Target, a UpxY family transcription antiterminator from Flavobacteriaceae: MPWFVICTKFKSEFKVAETLENNGFEVYCPSIISTRQWSDRKKRVKTPLFNSFVFINIAENSREKVFEFINNSRYLFWLRKPAVVRDSEIEVLKEWMSNDQVDEARVSAISAGDKIIIANGNFKEQEAVVKEIGKQRMKLILPLLGFTINVKIKEIL

Starting design, a 70-residue minibinder: QEDYEEEAEKLYEKTMEVYFEVESEDAQDKAFAAMRLLMEIMENEDEDAEEKLKEAKKLYKEVIKEIENQ

Predicted starting complex, target first:
Amino acid sequence: MPWFVICTKFKSEFKVAETLENNGFEVYCPSIISTRQWSDRKKRVKTPLFNSFVFINIAENSREKVFEFINNSRYLFWLRKPAVVRDSEIEVLKEWMSNDQVDEARVSAISAGDKIIIANGNFKEQEAVVKEIGKQRMKLILPLLGFTINVKIKEIL
Amino acid sequence: QEDYEEEAEKLYEKTMEVYFEVESEDAQDKAFAAMRLLMEIMENEDEDAEEKLKEAKKLYKEVIKEIENQ
Repeated sequence: MPWFVICTKFKSEFKVAETLENNGFEVYCPSIISTRQWSDRKKRVKTPLFNSFVFINIAENSREKVFEFINNSRYLFWLRKPAVVRDSEIEVLKEWMSNDQVDEARVSAISAGDKIIIANGNFKEQEAVVKEIGKQRMKLILPLLGFTINVKIKEIL
Repeated sequence: QEDYEEEAEKLYEKTMEVYFEVESEDAQDKAFAAMRLLMEIMENEDEDAEEKLKEAKKLYKEVIKEIENQ
């Protein structure tokens, strides 16, 4: 069963995800804890990894049911079809974002180099494309959404 | 400076608002492309922020023009 993308009002991502989850939908709103610099201190803030996006695992013929519970939202379309994320890609994101396992996460558009990685690799269609790109640095490529996520895995010191 | 991040956030909000109004799939694709560029600026200290912001503004203007023709 595919993961679709719900576009929400800006800064409503966590509330929409909570509302849908409380009403029996399987949703995921990946988040990152980032450090903001204040004058003489740092503050940790939880923010969505993808602003305005909530991922939802739902059958295509049931997608409209969510609108009984949320407003000002619609499904994301990309390249003339519903934007989707693979189950394996969601599993990787959940692993990385859970239990505070990463120091950093950065979202970027797919680059020419990323396209070469996909084209030259022996990746199965349903397989998540994950590449080690440096010491403790991993990249997840989301070809059906057009993004990559670079993370730095925490080190035990 | 944070000027690019704040400007990107404002344009992102505008782009999301028009995304809900667009009827053509071509306009939806352009709005989404703009949102992707702006998200990169807002969530990272991006050395390409100025170039990405200029491209996102171009895409936004194209979406607005398509809405005017609806």

The site spans several target strands and loops. The binder's first helix lies against the target's Cys7, Phe10, Ser52 and Arg74, while its second covers Phe53, Leu76, Trp78 and Phe147. All structures and binding effects here are computed, not measured. Each candidate is made from the template, the best design so far, and compared with it.

The binder's Phe32, in helix 2, rests on the target's Phe53, Leu76, Trp78, Leu145 and Phe147. Met39, along the same helix, meets the target's Phe50 and Val107. F32Q/M39N: keep or toss, binding-wise?

Result: Toss; predicted binding worsens, and no reliable pose emerges. Two polar amides probably suit this greasy surface poorly, though their effects cannot be separated.

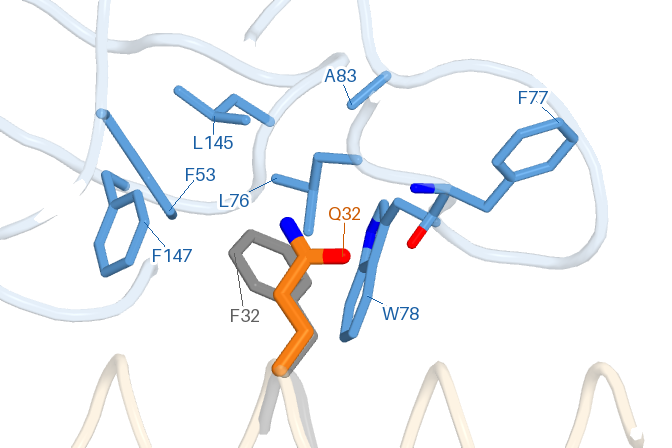
F32Q overlaid on the template's pose near the target's Phe53, Trp78 and Phe147, with the old side chain gray, the new one orange and target residues blue. Here and below, any dashes link polar atoms that lie close in one sampled model; the text follows the consensus of the predictions, so the two can differ.

If F32W alone went into that same hydrophobic patch, would the complex be more or less stable?

Result: Less stable, by prediction, with an uncertain pose. Tryptophan is still aromatic, so the trouble may be the fit of its larger ring.

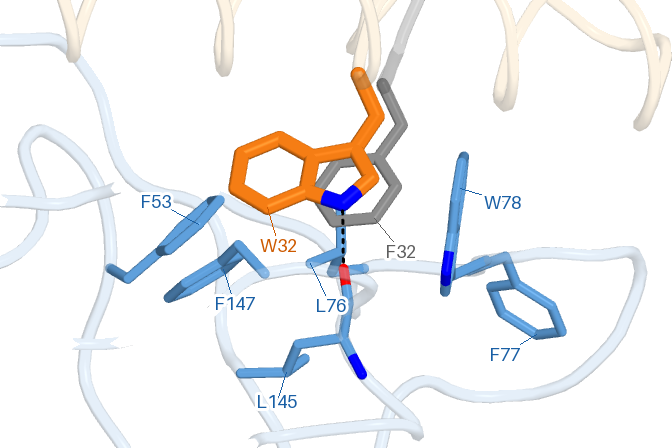
F32W beside the target's Phe53, Leu76 and Trp78.

The binder's Arg36, in helix 2, lies against the target's Trp78 and Phe147 and hydrogen-bonds to the backbone of Gly146. Would you keep the R36M variant or drop it?

Result: Drop it; modelled binding suffers and the placement is unclear. Methionine mimics arginine's greasy stem but cannot donate that hydrogen bond, a plausible cost.

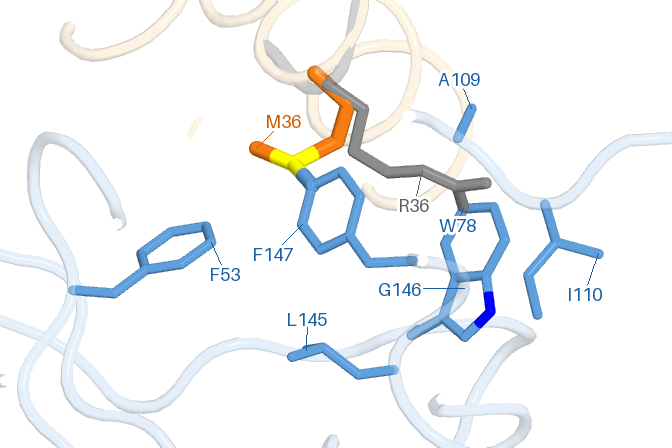
R36M near the target's Trp78, Gly146 and Phe147.

The binder's Glu40, a turn further on, touches the target's Ser108 and hydrogen-bonds to the backbone of Ala109. Does E40K gain or lose affinity?

Result: It loses predicted affinity and has no dependable pose. A carboxylate can accept a hydrogen bond from a backbone NH, which lysine cannot, and this may explain the loss.

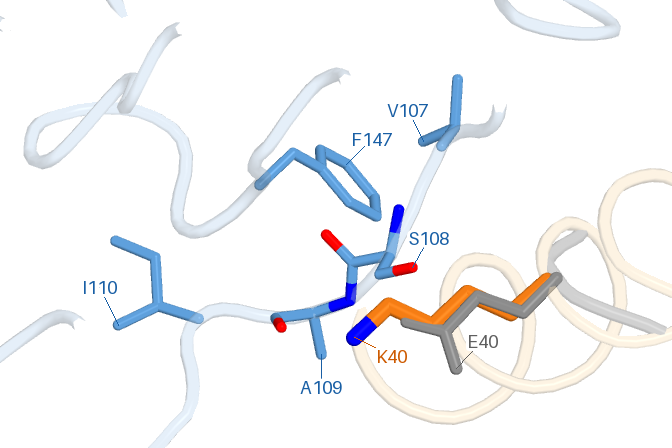
E40K laid onto the template's pose by the target's Ser108 and Ala109.

The binder's Met39 sits against the target's Phe50 and Val107. Does the M39P variant hold on more tightly?

Result: Seemingly not; its predicted grip loosens and its position is unresolved. Proline has little reach and no backbone NH, so it may both lose packing and distort helix 2.

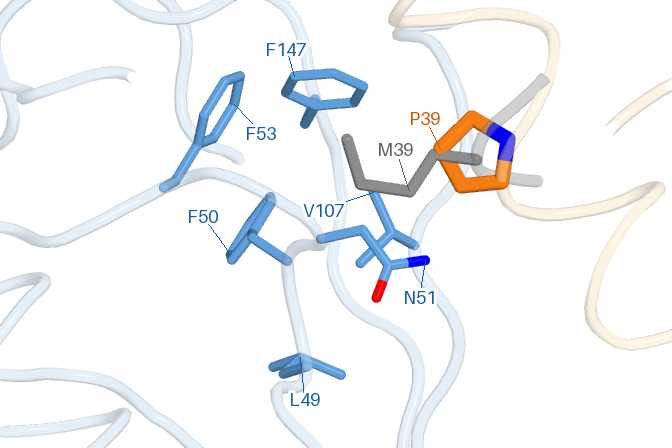
M39P near the target's Phe50 and Val107.

In helix 2, the binder's Gln28 grazes the target's Arg74 and Phe77, and Ala33 just brushes the target's Trp78. What does Q28F/A33E do to target engagement?

Result: Engagement is predicted to weaken, with no convincing pose. A rigid ring may fit badly, or a new charge may sit poorly beside the tryptophan.

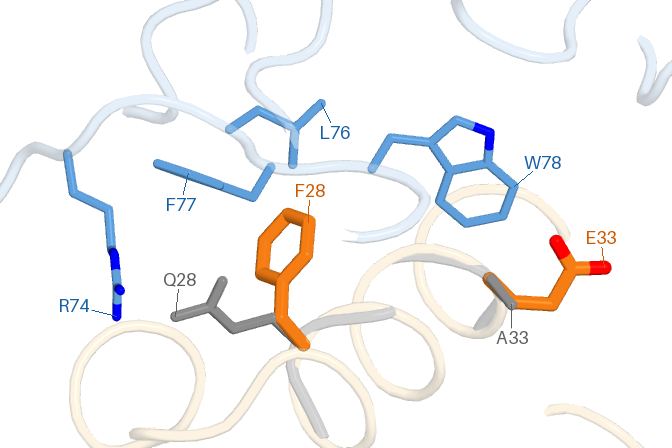
Q28F/A33E superimposed on the template's pose by the target's Arg74, Phe77 and Trp78.

The binder's Phe20, in helix 1, contacts the target's Cys7, Thr8, Asn72, Ser73 and Arg74. Asp46, in a binder loop, has no lasting target contact. F20D/D46W: keep or toss?

Result: Toss; computed binding worsens and the docking is uncertain. Trading a broad nonpolar contact for a small charge is the likelier cause, though D46W may contribute.

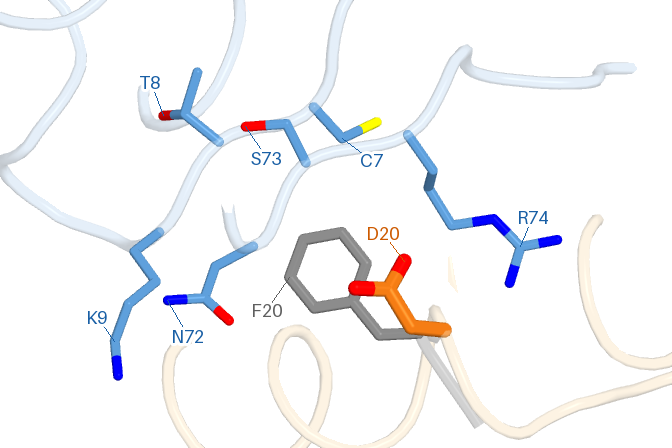
F20D placed on the template's pose near the target's Cys7, Asn72 and Arg74.

The binder's Met16, in helix 1, touches the target's Cys7 and Ser52, while Met39 meets the target's Phe50 and Val107. Would M16L/M39L make the complex more or less stable?

Result: Less stable in the model, without a trustworthy pose. Leucine remains hydrophobic, but its shorter, branched shape may fit poorly at one or both positions.

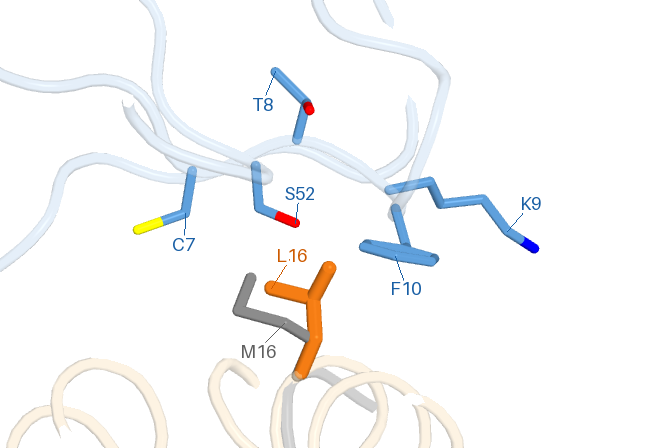
M16L overlaid on the template's pose beside the target's Cys7 and Ser52.

The binder's Glu9, in helix 1, leans on the target's Phe10 and forms a salt bridge with Lys11. Gln28 only skims the target's Arg74 and Phe77. Would you keep or drop E9Y/Q28E?

Result: Drop it; predicted binding suffers and no clear pose forms. Tyrosine cannot make the salt bridge, and glutamate brings charge near an aromatic ring. Either could matter.

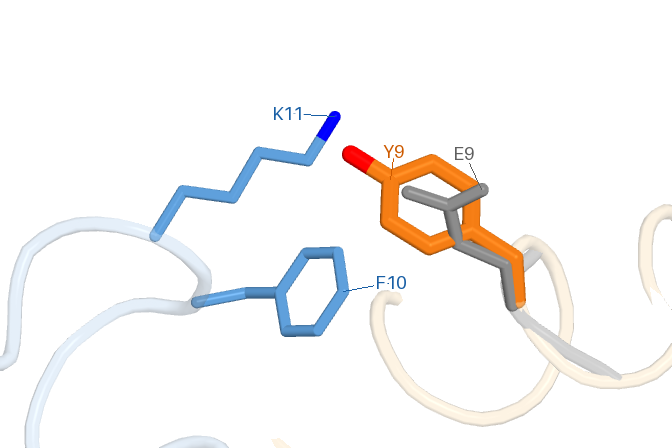
E9Y laid onto the template's pose by the target's Phe10 and Lys11.

The binder's Phe20 nestles against the target's Cys7, Thr8 and the stretch from Asn72 to Arg74. Does F20Y gain or lose affinity?

Result: It loses computed affinity, and its placement is doubtful. Only a hydroxyl is added, suggesting little room for extra length or polarity here.

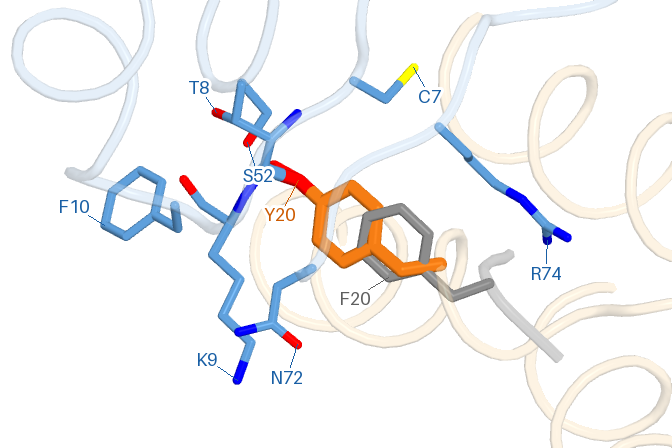
F20Y among the target's Cys7, Thr8, Asn72 and Arg74.

The binder's Tyr12, in helix 1, contacts the target's Phe10, Asn51 and Ser52 and hydrogen-bonds to the Asn51 backbone. Phe32 fills the patch around the target's Phe53 and Trp78. Does Y12R/F32I hold on more tightly?

Result: Seemingly not; the modelled grip loosens, leaving no settled pose. Each helix gives up an aromatic ring, and either loss could be responsible.

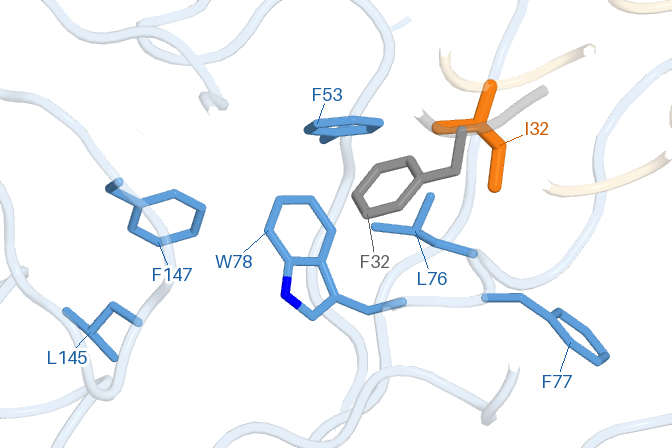
F32I near the target's Phe53, Trp78 and Phe147.

In helix 2, the binder's Asp29 hydrogen-bonds to the target's Leu79 backbone, and Arg36 to the target's Gly146 backbone. What follows from D29Y/R36K for engagement?

Result: Probably weaker engagement, as modelled, with the pose undetermined. Lysine preserves the positive charge, but may lack arginine's reach and flat tip. Tyrosine's bulk could also be at fault.

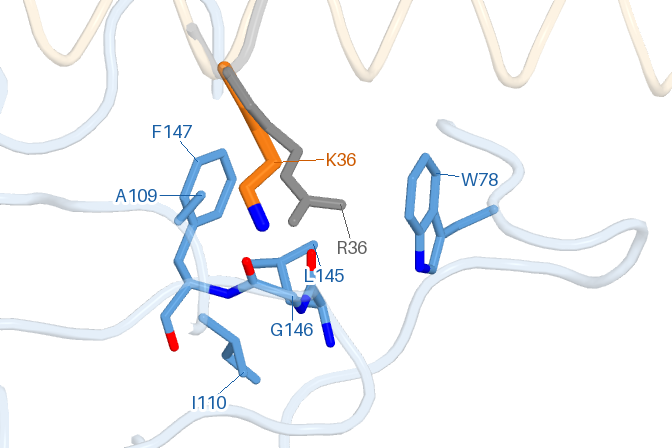
R36K superimposed on the template's pose near the target's Trp78, Gly146 and Phe147.

The binder's Glu9 touches the target's Phe10 and pairs with Lys11. E9Q: keep or toss?

Result: Toss; predicted binding worsens and the pose is unreliable. Glutamine is nearly the same size, so the negative charge appears to help in this template.

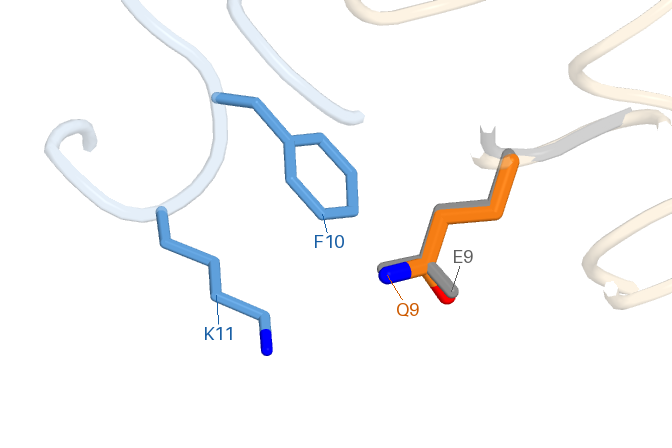
E9Q beside the target's Phe10 and Lys11.

The binder's Tyr19, in helix 1, lies on the target's Cys7, Arg74 and Leu76. Its backbone hydrogen-bonds to Arg74 and its side chain to the target's Phe77 backbone. Glu40 bonds to the target's Ala109 backbone. Would Y19F/E40L make the complex more or less stable?

Result: Less stable, according to the prediction, with no firm placement. Both swaps remove a polar group that bonds to target backbone, a likely cost that cannot be assigned to just one.

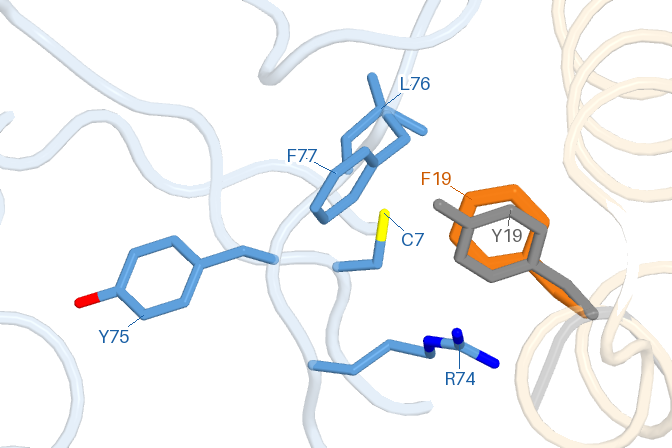
Y19F placed on the template's pose by the target's Arg74, Leu76 and Phe77.

The binder's Arg36 reaches the target's Trp78, Gly146 and Phe147, and Asn44, in the loop after helix 2, touches the target's Arg106. Would you keep or drop R36L/N44E?

Result: Drop it; computed binding suffers and the arrangement is unclear. Leucine, like methionine, cannot supply arginine's hydrogen bond, and any attraction between Glu44 and the target's Arg106 seems not to compensate.

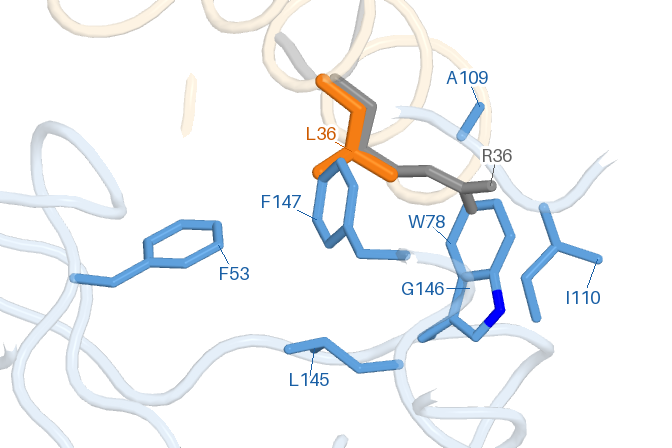
R36L overlaid on the template's pose near the target's Trp78, Gly146 and Phe147.

The binder's Gln28 makes only glancing contact with the target's Arg74 and Phe77. Does Q28M gain or lose affinity?

Result: It gains a great deal of predicted affinity and becomes the template. Met28 settles against the target's Phe77, and the binder's Asp29 now touches the target's Trp78. A flexible, nonpolar chain probably suits the Phe77 ring better than an amide does. Phenylalanine and glutamate appeared here only alongside other swaps, so their own effects remain unknown.

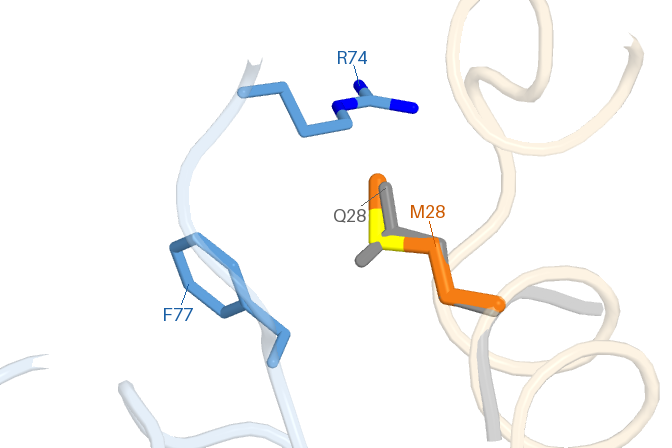
Q28M beside the target's Arg74 and Phe77.

The binder's Glu13, in helix 1, rests on the target's Phe10. Asp29 contacts the target's Trp78 and bonds to the Leu79 backbone. Does E13Y/D29W hold on more tightly?

Result: Seemingly not; its predicted grip loosens greatly, and no credible pose remains. Two acids become bulky aromatics that may crowd the interface. Both candidates with a ring at position 29 fare worse, but each carries a second swap.

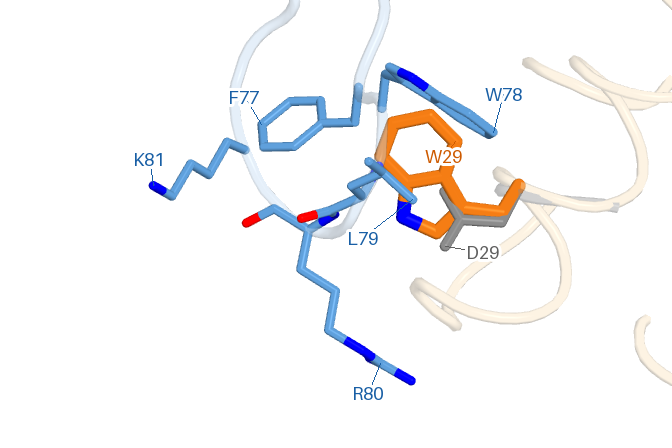
D29W laid onto the template's pose near the target's Trp78, Leu79 and Arg80.

The binder's Phe20 now touches the target's Cys7, Thr8, Lys9, Asn72, Ser73 and Arg74. Glu45, in a binder loop, makes no persistent target contact. How does F20L/E45D affect engagement?

Result: Engagement is predicted to strengthen, and this becomes the template. Leu20 keeps all those neighbors except Thr8, and Asp45 has no regular target partner. The binder's Arg36 adds packing against the target's Gly146, while Asp29 loses both its Trp78 contact and its Leu79 bond. Given the tyrosine and aspartate results, position 20 may prefer a compact nonpolar group, though F20L is not tested alone.

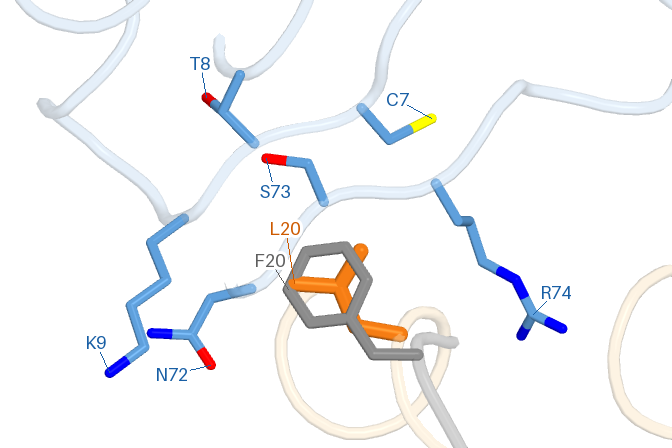
F20L among the target's Cys7, Lys9, Asn72 and Arg74.

The binder's Met16 lies against the target's Cys7 and Ser52, while Lys-flanked helix 3 carries Glu68, which has no stable target contact. M16T/E68K: keep or toss?

Result: Keep; predicted binding improves, and both swaps enter the template. Thr16 trades methionine's packing for a hydrogen bond to the target's Ser52, which leucine could not offer. That bond is a plausible source of the gain, but Lys68, still without a steady contact, could help through overall charge.

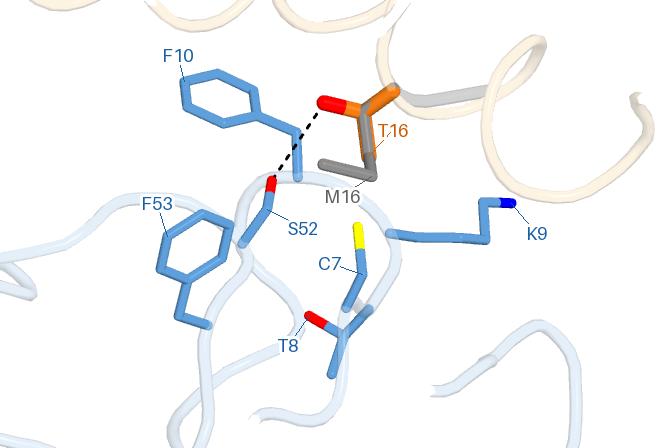
M16T near the target's Cys7 and Ser52.

The best design overall carries M16T/F20L/Q28M/E45D/E68K: QEDYEEEAEKLYEKTTEVYLEVESEDAMDKAFAAMRLLMEIMENDDEDAEEKLKEAKKLYKEVIKEIKNQ

It is predicted to bind far better than the starting design, with a confidently modelled interface.

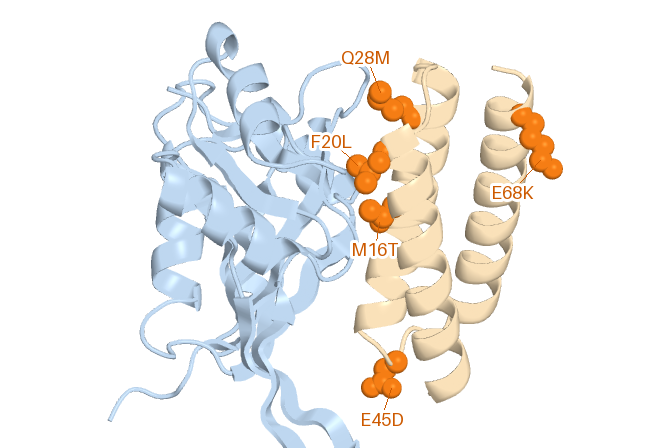
The whole final complex, with the target pale blue, the binder pale orange and side chains changed from the start as orange spheres.

The predictions favor nonpolar side chains of the right shape on the target's aromatic surfaces. The clearest gain is the binder's Met28 against the target's Phe77. Binder position 32 does best as phenylalanine, on the target's Phe53, Leu76, Trp78 and Phe147, and position 39 as methionine, finally against the target's Val107 and Phe147. Leucine suits position 20, beside the target's Cys7 and Arg74.

Around this packing, the models favor hydrogen bonds: binder Tyr12 to the target's Asn51 backbone, Tyr19 to its Phe77 backbone, Arg36 to its Leu145 and Gly146 backbone, Glu40 to its Ala109 backbone, and a small hydroxyl at position 16 to its Ser52. The binder's Glu25, Asp26 and Asp29 end up in salt bridges with the target's Arg80. Glutamate is also preferred at binder position 9, although its bridge to the target's Lys11 is absent from the final model.

The predictions argue against tryptophan at binder position 32, tyrosine at 20, proline at 39, lysine at 40 and replacing Arg36. Less certainly, since the evidence comes from paired swaps, they also disfavor polar residues at 32 and 39, aspartate at 20 and bulky rings at 29.